A Helical Minibinder Against a Novel Toxin 15 Domain

The target was a Novel toxin 15 domain-containing protein from Bacillota, possibly a single domain of a larger chain. Its site was a helical surface on which nonpolar side chains lay among charged ones.

Target sequence: MEVNFNYKTKFDSEEFARQLKDQEKGMNELTVYEYQQNRKRFIDEGRAIEGNAAQQAAREKALSKKIEELFESGMSWEEAEGKAASWLKTQAALHNPDQIAGGNPLHIGGLGDKRINSSLGSQWRYRIDIVDEQIKELEKSLTLEQRKNTYLNVKLTY

Starting binder, 69 residues: SPENVGDLSPGELAEERAQRVRNILMEIDLEELAEKVARSEITAEYAKAQSKNVFELGDDEDDLFYIFQ

Backbone model:
Amino acid sequence: MEVNFNYKTKFDSEEFARQLKDQEKGMNELTVYEYQQNRKRFIDEGRAIEGNAAQQAAREKALSKKIEELFESGMSWEEAEGKAASWLKTQAALHNPDQIAGGNPLHIGGLGDKRINSSLGSQWRYRIDIVDEQIKELEKSLTLEQRKNTYLNVKLTY
Amino acid sequence: SPENVGDLSPGELAEERAQRVRNILMEIDLEELAEKVARSEITAEYAKAQSKNVFELGDDEDDLFYIFQ
């Protein structure tokens, strides 16, 4: 199935394409069974809170790596720390896919541009029902065992 | 940066830098809480409770983090 997203020219095109492709890859790694479990969890409980231990570890790693990259580019260590901190404020932990689209809240796929991540999450609200309807229709022809061994087949376009 | 960084072993320097990273993260999170109070998205009383959790990290504080979704 295909889901089309709106690209905005205010967004970096490479980062937008990267985040959308990573979500597509993550969706296609879900079985029908896993998708339905994650969707039910999201409907019943909403988004998991950010700031859990896995998110903190990813933020520490990314910040440390960014400081080292800026230092190696010629900055003082103190200047690199300040620039890296400013950069981290623009970043969000990525779930691939977004939790609304069946993403596992305990699996952090790294960091990415916060505004792009928020835009994709907002757009999923208007697109997720189509995916649910198609998976529900597919499910009618599958046994429980088949649902655990049948993967999603989605294409995310823009 | 510490004035005596050159006196540290590689392992000691790595630990100092790791502690700096954790401190920077705490500062970012506290700034975000302060901005949310200024925008009236949360109360100052709630932000104070959250700043305590940022510094102390209790086992059962996950419920307080739902509000930042």

The starting binder engaged this surface through helix 1. Its V21, I24 and L25 gathered around target L63, while its I28 rested against target A85, L88 and K89, and its R17 lay against target W77. Salt bridges joined binder R20 to target E81, binder D29 to target R59, and binder E31 to target K89.

The structures and the effects on binding were all computed, not measured, and reflect how a structure prediction model judged the interface. Each variant was made by swapping binder residues in the best design so far and was compared with that design.

1. The first variant combined R22A, I24V and E31D, and predicted affinity fell sharply. I24 had nestled against target L63, E81 and A85, E31 had paired with target K89, and R22 had only grazed target E60. The variant could not be placed reliably on the target. Shorter side chains at 24 and 31 may have failed to reach their partners, but no swap was tested alone.

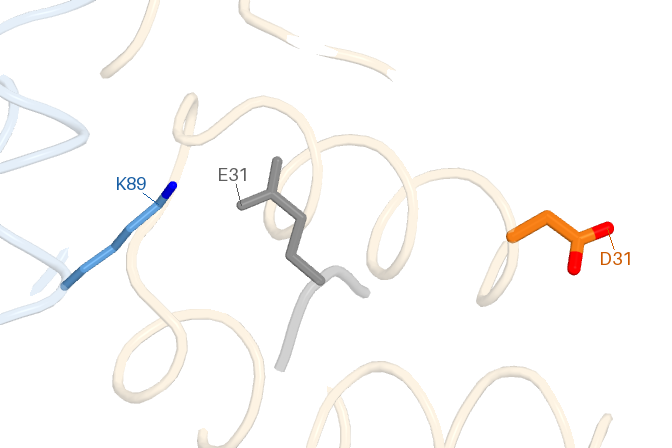
The E31D swap near target K89, with the variant laid onto the earlier pose, the old side chain in gray, the new one in orange and the target residue in blue. In every panel, a dashed line is a polar contact in that particular model; the description keeps to bonds found in a majority of the models.

2. With Y66N, predicted binding was essentially unchanged. Neither the tyrosine nor the much smaller asparagine made a lasting contact with the target from this position in helix 3, so the ring appeared dispensable.

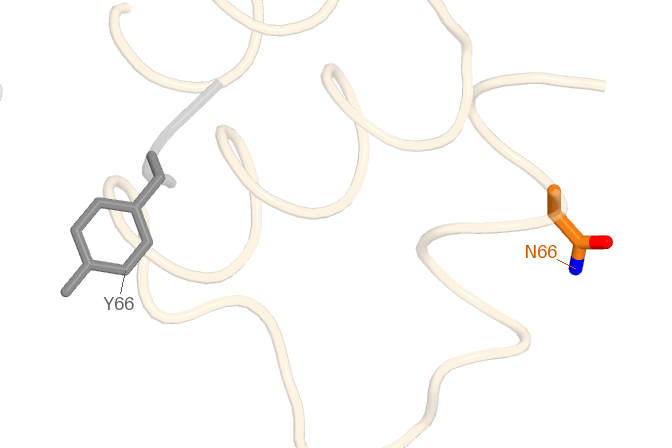
The Y66N swap, with the old binder laid onto the new pose.

3. Y66F, which kept the ring and removed only its hydroxyl, left predicted affinity about level. The phenylalanine likewise found no stable partner on the target. The pose shifted and binder R20 settled against target E81, without evident benefit.

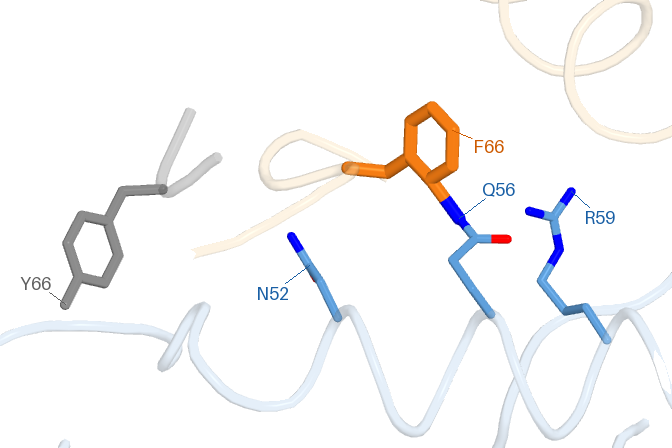
The Y66F swap near target N52, Q56 and R59, with the old binder laid onto the new pose.

4. E16Y in helix 1 improved predicted binding and was carried forward. The swap removed a negative charge and added an aromatic ring, but neither side chain touched the target consistently, so the contacts did not explain the gain.

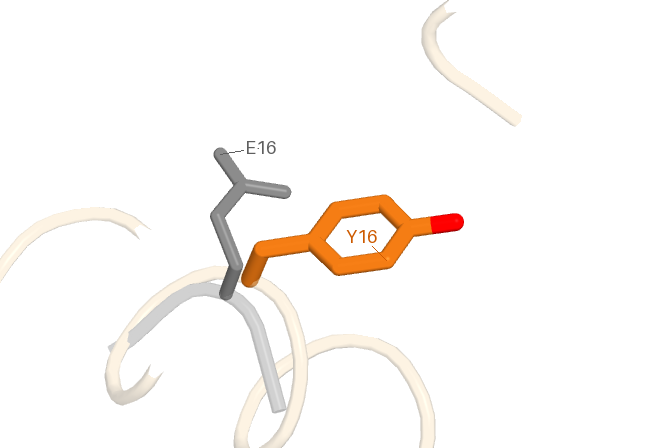
The E16Y swap in the binder.

5. After N53F in helix 2, predicted affinity stayed about the same. The asparagine had made no lasting contact, and the phenylalanine merely brushed target I49, probably burying too little surface to matter. The swap was not kept.

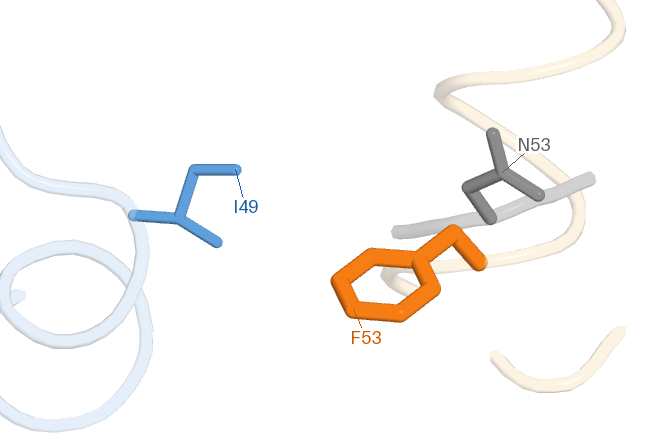
The N53F swap beside target I49.

6. V54A, at the next position in helix 2, made no appreciable difference to predicted binding. Neither valine nor alanine engaged the target steadily in this design, so trimming the side chain apparently removed little from the interface.

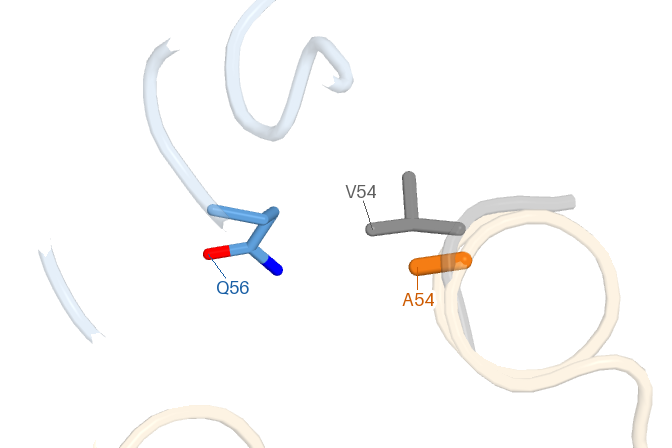
The V54A swap near target Q56.

7. The loop swap S40G left predicted affinity much as it was. Glycine allows a backbone more freedom, and the pose did shift, but neither residue held a contact with the target.

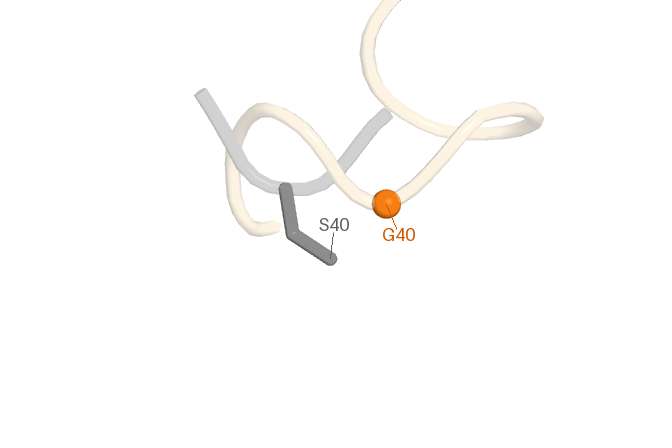
The S40G swap in the binder.

8. When R17H, E32R and F55L were made together, predicted binding was reduced. Histidine still lay against target W77, as arginine had. Position 32 lost a faint contact with target K114, and position 55 in helix 2 had no regular partner before or after. Turning a negative side chain positive near a lysine was a plausible cost, though it could not be separated from the other swaps.

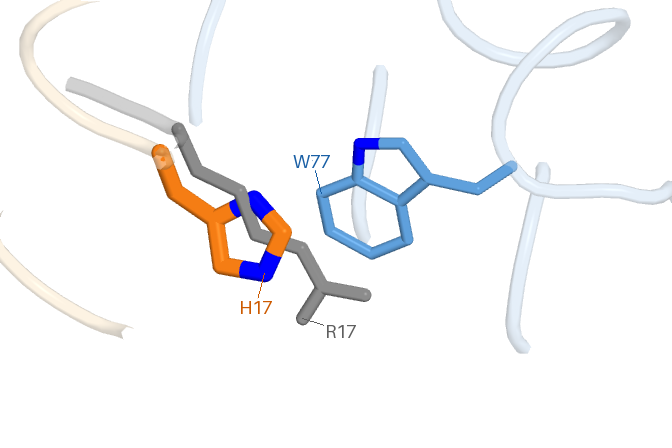
The R17H swap beside target W77.

9. I28Y on its own caused a large fall in predicted affinity. The isoleucine had fitted against target A85, L88 and K89, whereas the tyrosine variant had no trustworthy bound arrangement. This patch probably suited a compact aliphatic side chain and lacked room for a rigid ring with a polar tip.

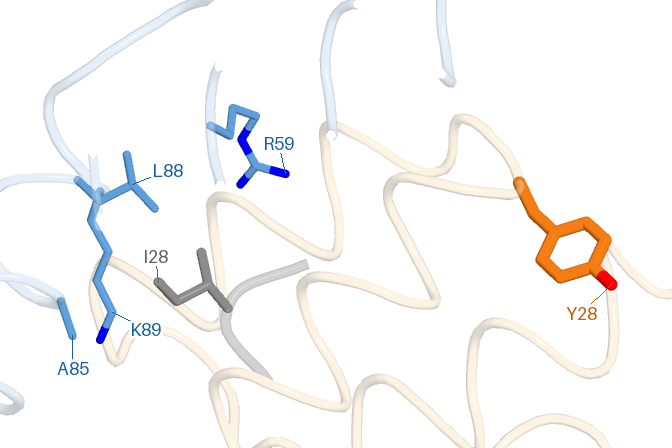
The I28Y swap among target R59, A85, L88 and K89, with the variant laid onto the earlier pose.

10. With R17L, predicted binding was about unchanged. Leucine preserved the contact with target W77 and also reached target S64, I67 and E68. Binder V5, L13 and Y16 closed around the same tryptophan, while binder I28 lost touch with target L88. Gains at one end of the interface may have been offset at the other, and R17 was retained.

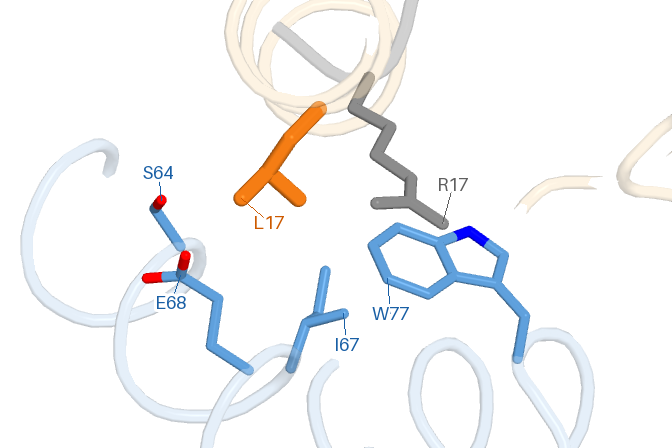
The R17L swap with target S64, I67, E68 and W77.

11. The next swap was D29V in helix 1, and predicted affinity rose. The aspartate had formed a hydrogen bond to target Q56 and a salt bridge with target R59. Valine instead leaned against that glutamine, and binder E32 took over the pairing with the arginine. Binder R20 and L25 gained packing against target E81 and Q56, respectively, although binder V21 drew away from target E60, and binder L25 from target R59 and L63. The gain may have come from adding nonpolar contact while the target's charge still had a partner. D29V joined E16Y in the best design so far.

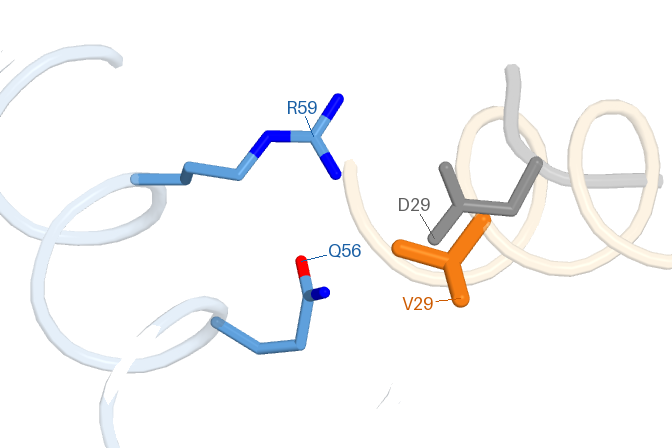
The D29V swap beside target Q56 and R59.

12. A variant carrying R17V, V21L and I28Y showed greatly reduced predicted binding. R17 had met target W77, V21 had met target L63 and S64, and I28 had covered the patch around target L88. No dependable pose emerged to show the new contacts. Since I28Y had been very damaging alone, it was the likeliest cause, and the effects of the other swaps remained unknown.

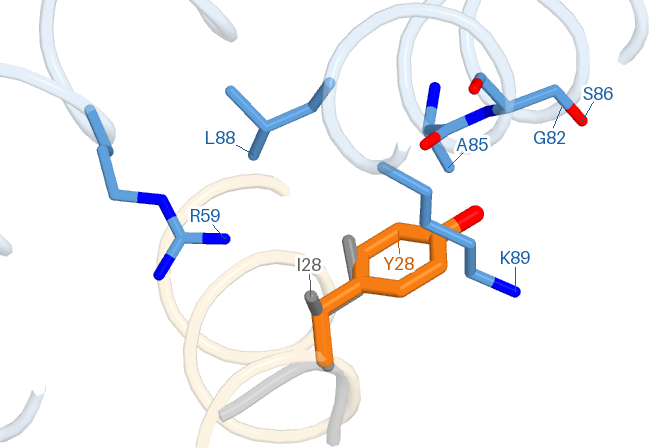
The I28Y swap near target R59, G82, A85, S86, L88 and K89, with the variant laid onto the earlier pose.

13. N53F was tried again, now alongside V29, and predicted affinity held level. Unlike the asparagine, the ring lay against target I49, E50 and A53. Binder Q50 also met target N52, and binder V54 met target A53. This broader footprint for helix 2 brought no clear advantage, and the swap was set aside.

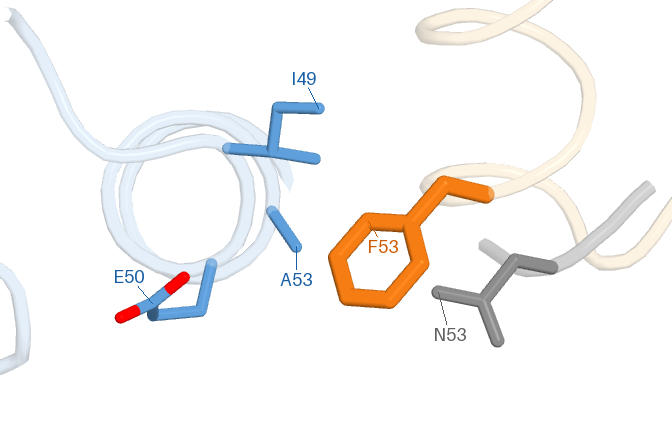
The N53F swap with target I49, E50 and A53.

14. Repeating S40G in the best design so far produced no real change in predicted binding. As before, this loop position formed no persistent contact with the target as either serine or glycine.

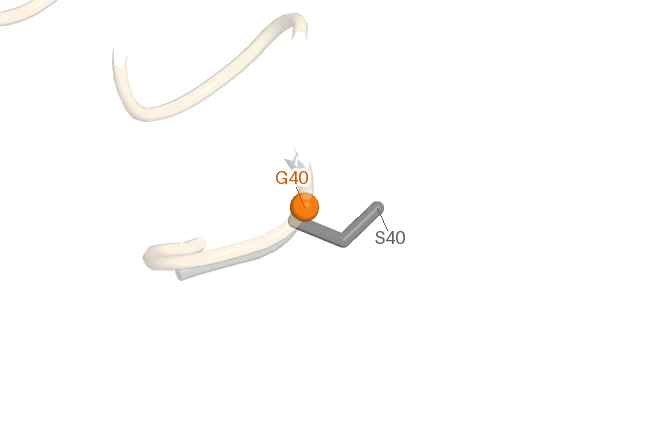
The S40G swap, seen close up.

15. V21I lengthened a helix 1 side chain by one carbon, and predicted affinity scarcely moved. Isoleucine maintained the valine's contacts with target L63 and S64 and extended to target I67. There seemed to be room for the extra carbon but little reward for it, so valine stayed.

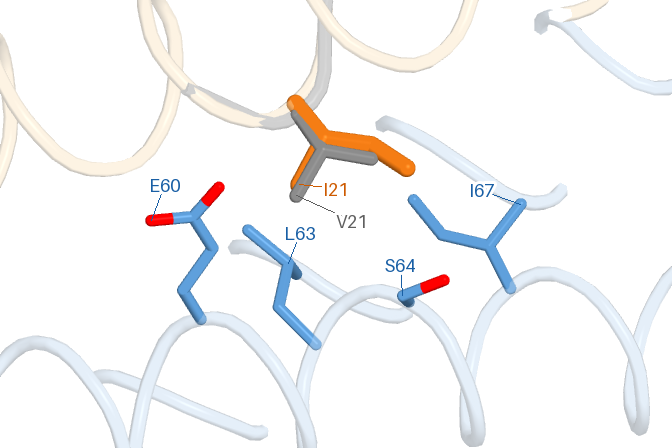
The V21I swap among target E60, L63, S64 and I67.

16. Y46E, S51M and N53F, all in helix 2, together improved predicted binding. Position 46 gave up its contact with target I49, and position 51 had no settled contact in either form. F53 spread over target I49, E50 and A53, while binder V54 also gained contact with target A53. N53F alone had made no difference in the same design, so the gain apparently required at least one of its companions. Perhaps removing Y46 let F53 make better use of target I49. All three swaps were carried forward.

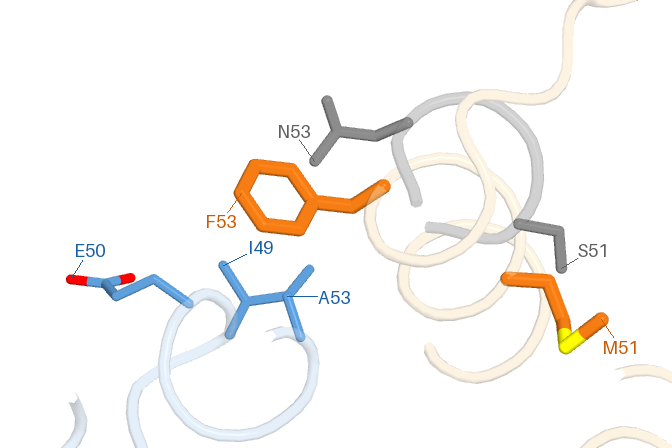
The N53F and S51M swaps with target I49, E50 and A53.

17. Following R22H in helix 1, predicted binding was effectively unchanged. Arginine had both rested against target E60 and formed a salt bridge with it. Histidine kept the packing and supplied a hydrogen bond instead, which suggested that the charge pair was not essential. R22 remained.

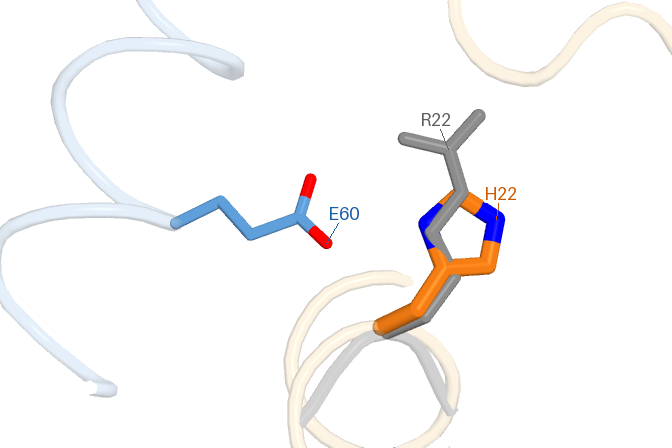
The R22H swap beside target E60.

18. L25F, I28M and F53P were introduced together, and predicted affinity fell. F25 added target R59, L63 and L88 to the leucine's contacts with target Q56 and E60, and M28 occupied the same patch as isoleucine. Proline, however, lost the ring's hold on target I49, E50 and A53. Binder V29 also parted from target Q56, and binder V54 from target N52. Proline, which lacks a backbone hydrogen bond donor, may have disturbed helix 2, or the bulk at 25 may have displaced its neighbors.

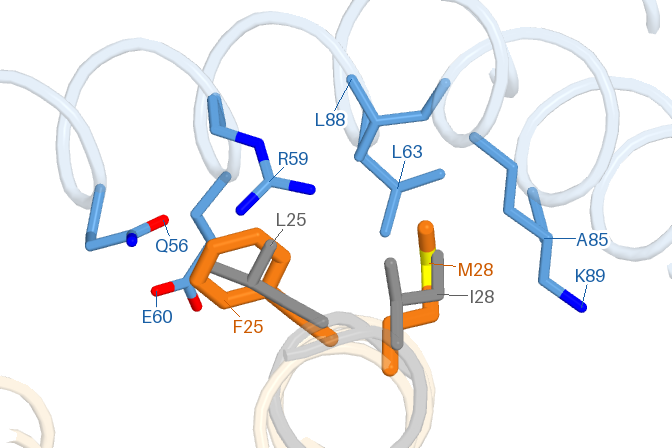
The L25F and I28M swaps with target Q56, R59, E60, L63, A85, L88 and K89.

19. The combination of R20P, V21L and R22K reduced predicted binding severely. R20 and R22 had formed salt bridges with target E81 and E60, respectively, and V21 had sat against target E60, L63 and S64. The variant's position on the target was too uncertain to interpret. Proline could have both removed a charge pair and distorted helix 1, although the other swaps may have contributed.

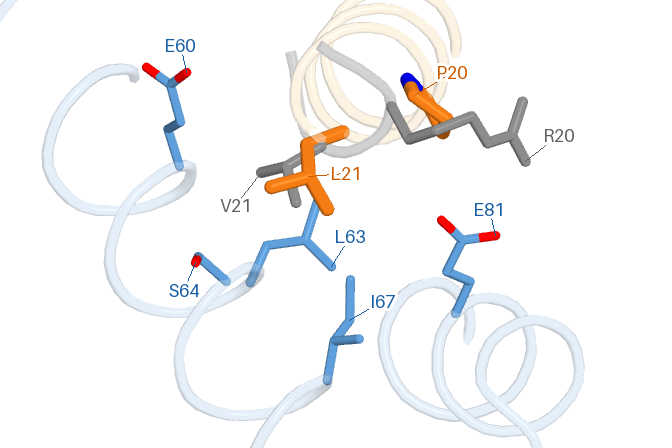
The V21L and R20P swaps near target E60, L63, S64, I67 and E81, with the variant laid onto the earlier pose.

The best design overall was variant 16, which carried E16Y, D29V, Y46E, S51M and N53F. Its predicted binding was greatly improved over the start, and its interface was modelled with confidence.

Final sequence: SPENVGDLSPGELAEYRAQRVRNILMEIVLEELAEKVARSEITAEEAKAQMKFVFELGDDEDDLFYIFQ

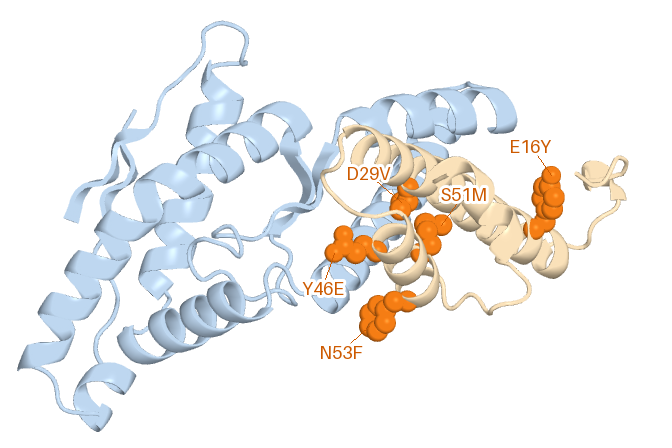
The whole final complex, with the target in pale blue, the binder in pale orange and the side chains that differ from the start as orange spheres.

For this target, the predictions favored an aliphatic face on binder helix 1: valine or isoleucine at 21 and isoleucine at 24 against target L63, leucine at 25 and valine at 29 against target Q56, and isoleucine at 28 against target A85, L88 and K89. Single swaps gave the clearest support at 28 and 29. Around this face, the best design placed complementary charges, with binder R20 opposite target E81, binder R22 opposite target E60, and binder E32 between target R59 and K114. Histidine served about as well at 22, and either arginine or leucine at 17 could cover target W77.

On helix 2, the predictions favored F53 against target I49, E50 and A53, but only as part of the set with E46 and M51. Beside it, binder Q50 hydrogen bonded to target N52, and binder V54 lay against target N52, A53 and Q56. Tyrosine at binder position 16 was also favored, for no visible reason, while 40 and 66 tolerated the swaps tried. The clearest thing to avoid was tyrosine at 28. With less certainty, because the swaps came in groups, the predictions also disfavored proline in either contact helix, shorter side chains at 24 and 31, and a positive charge at 32.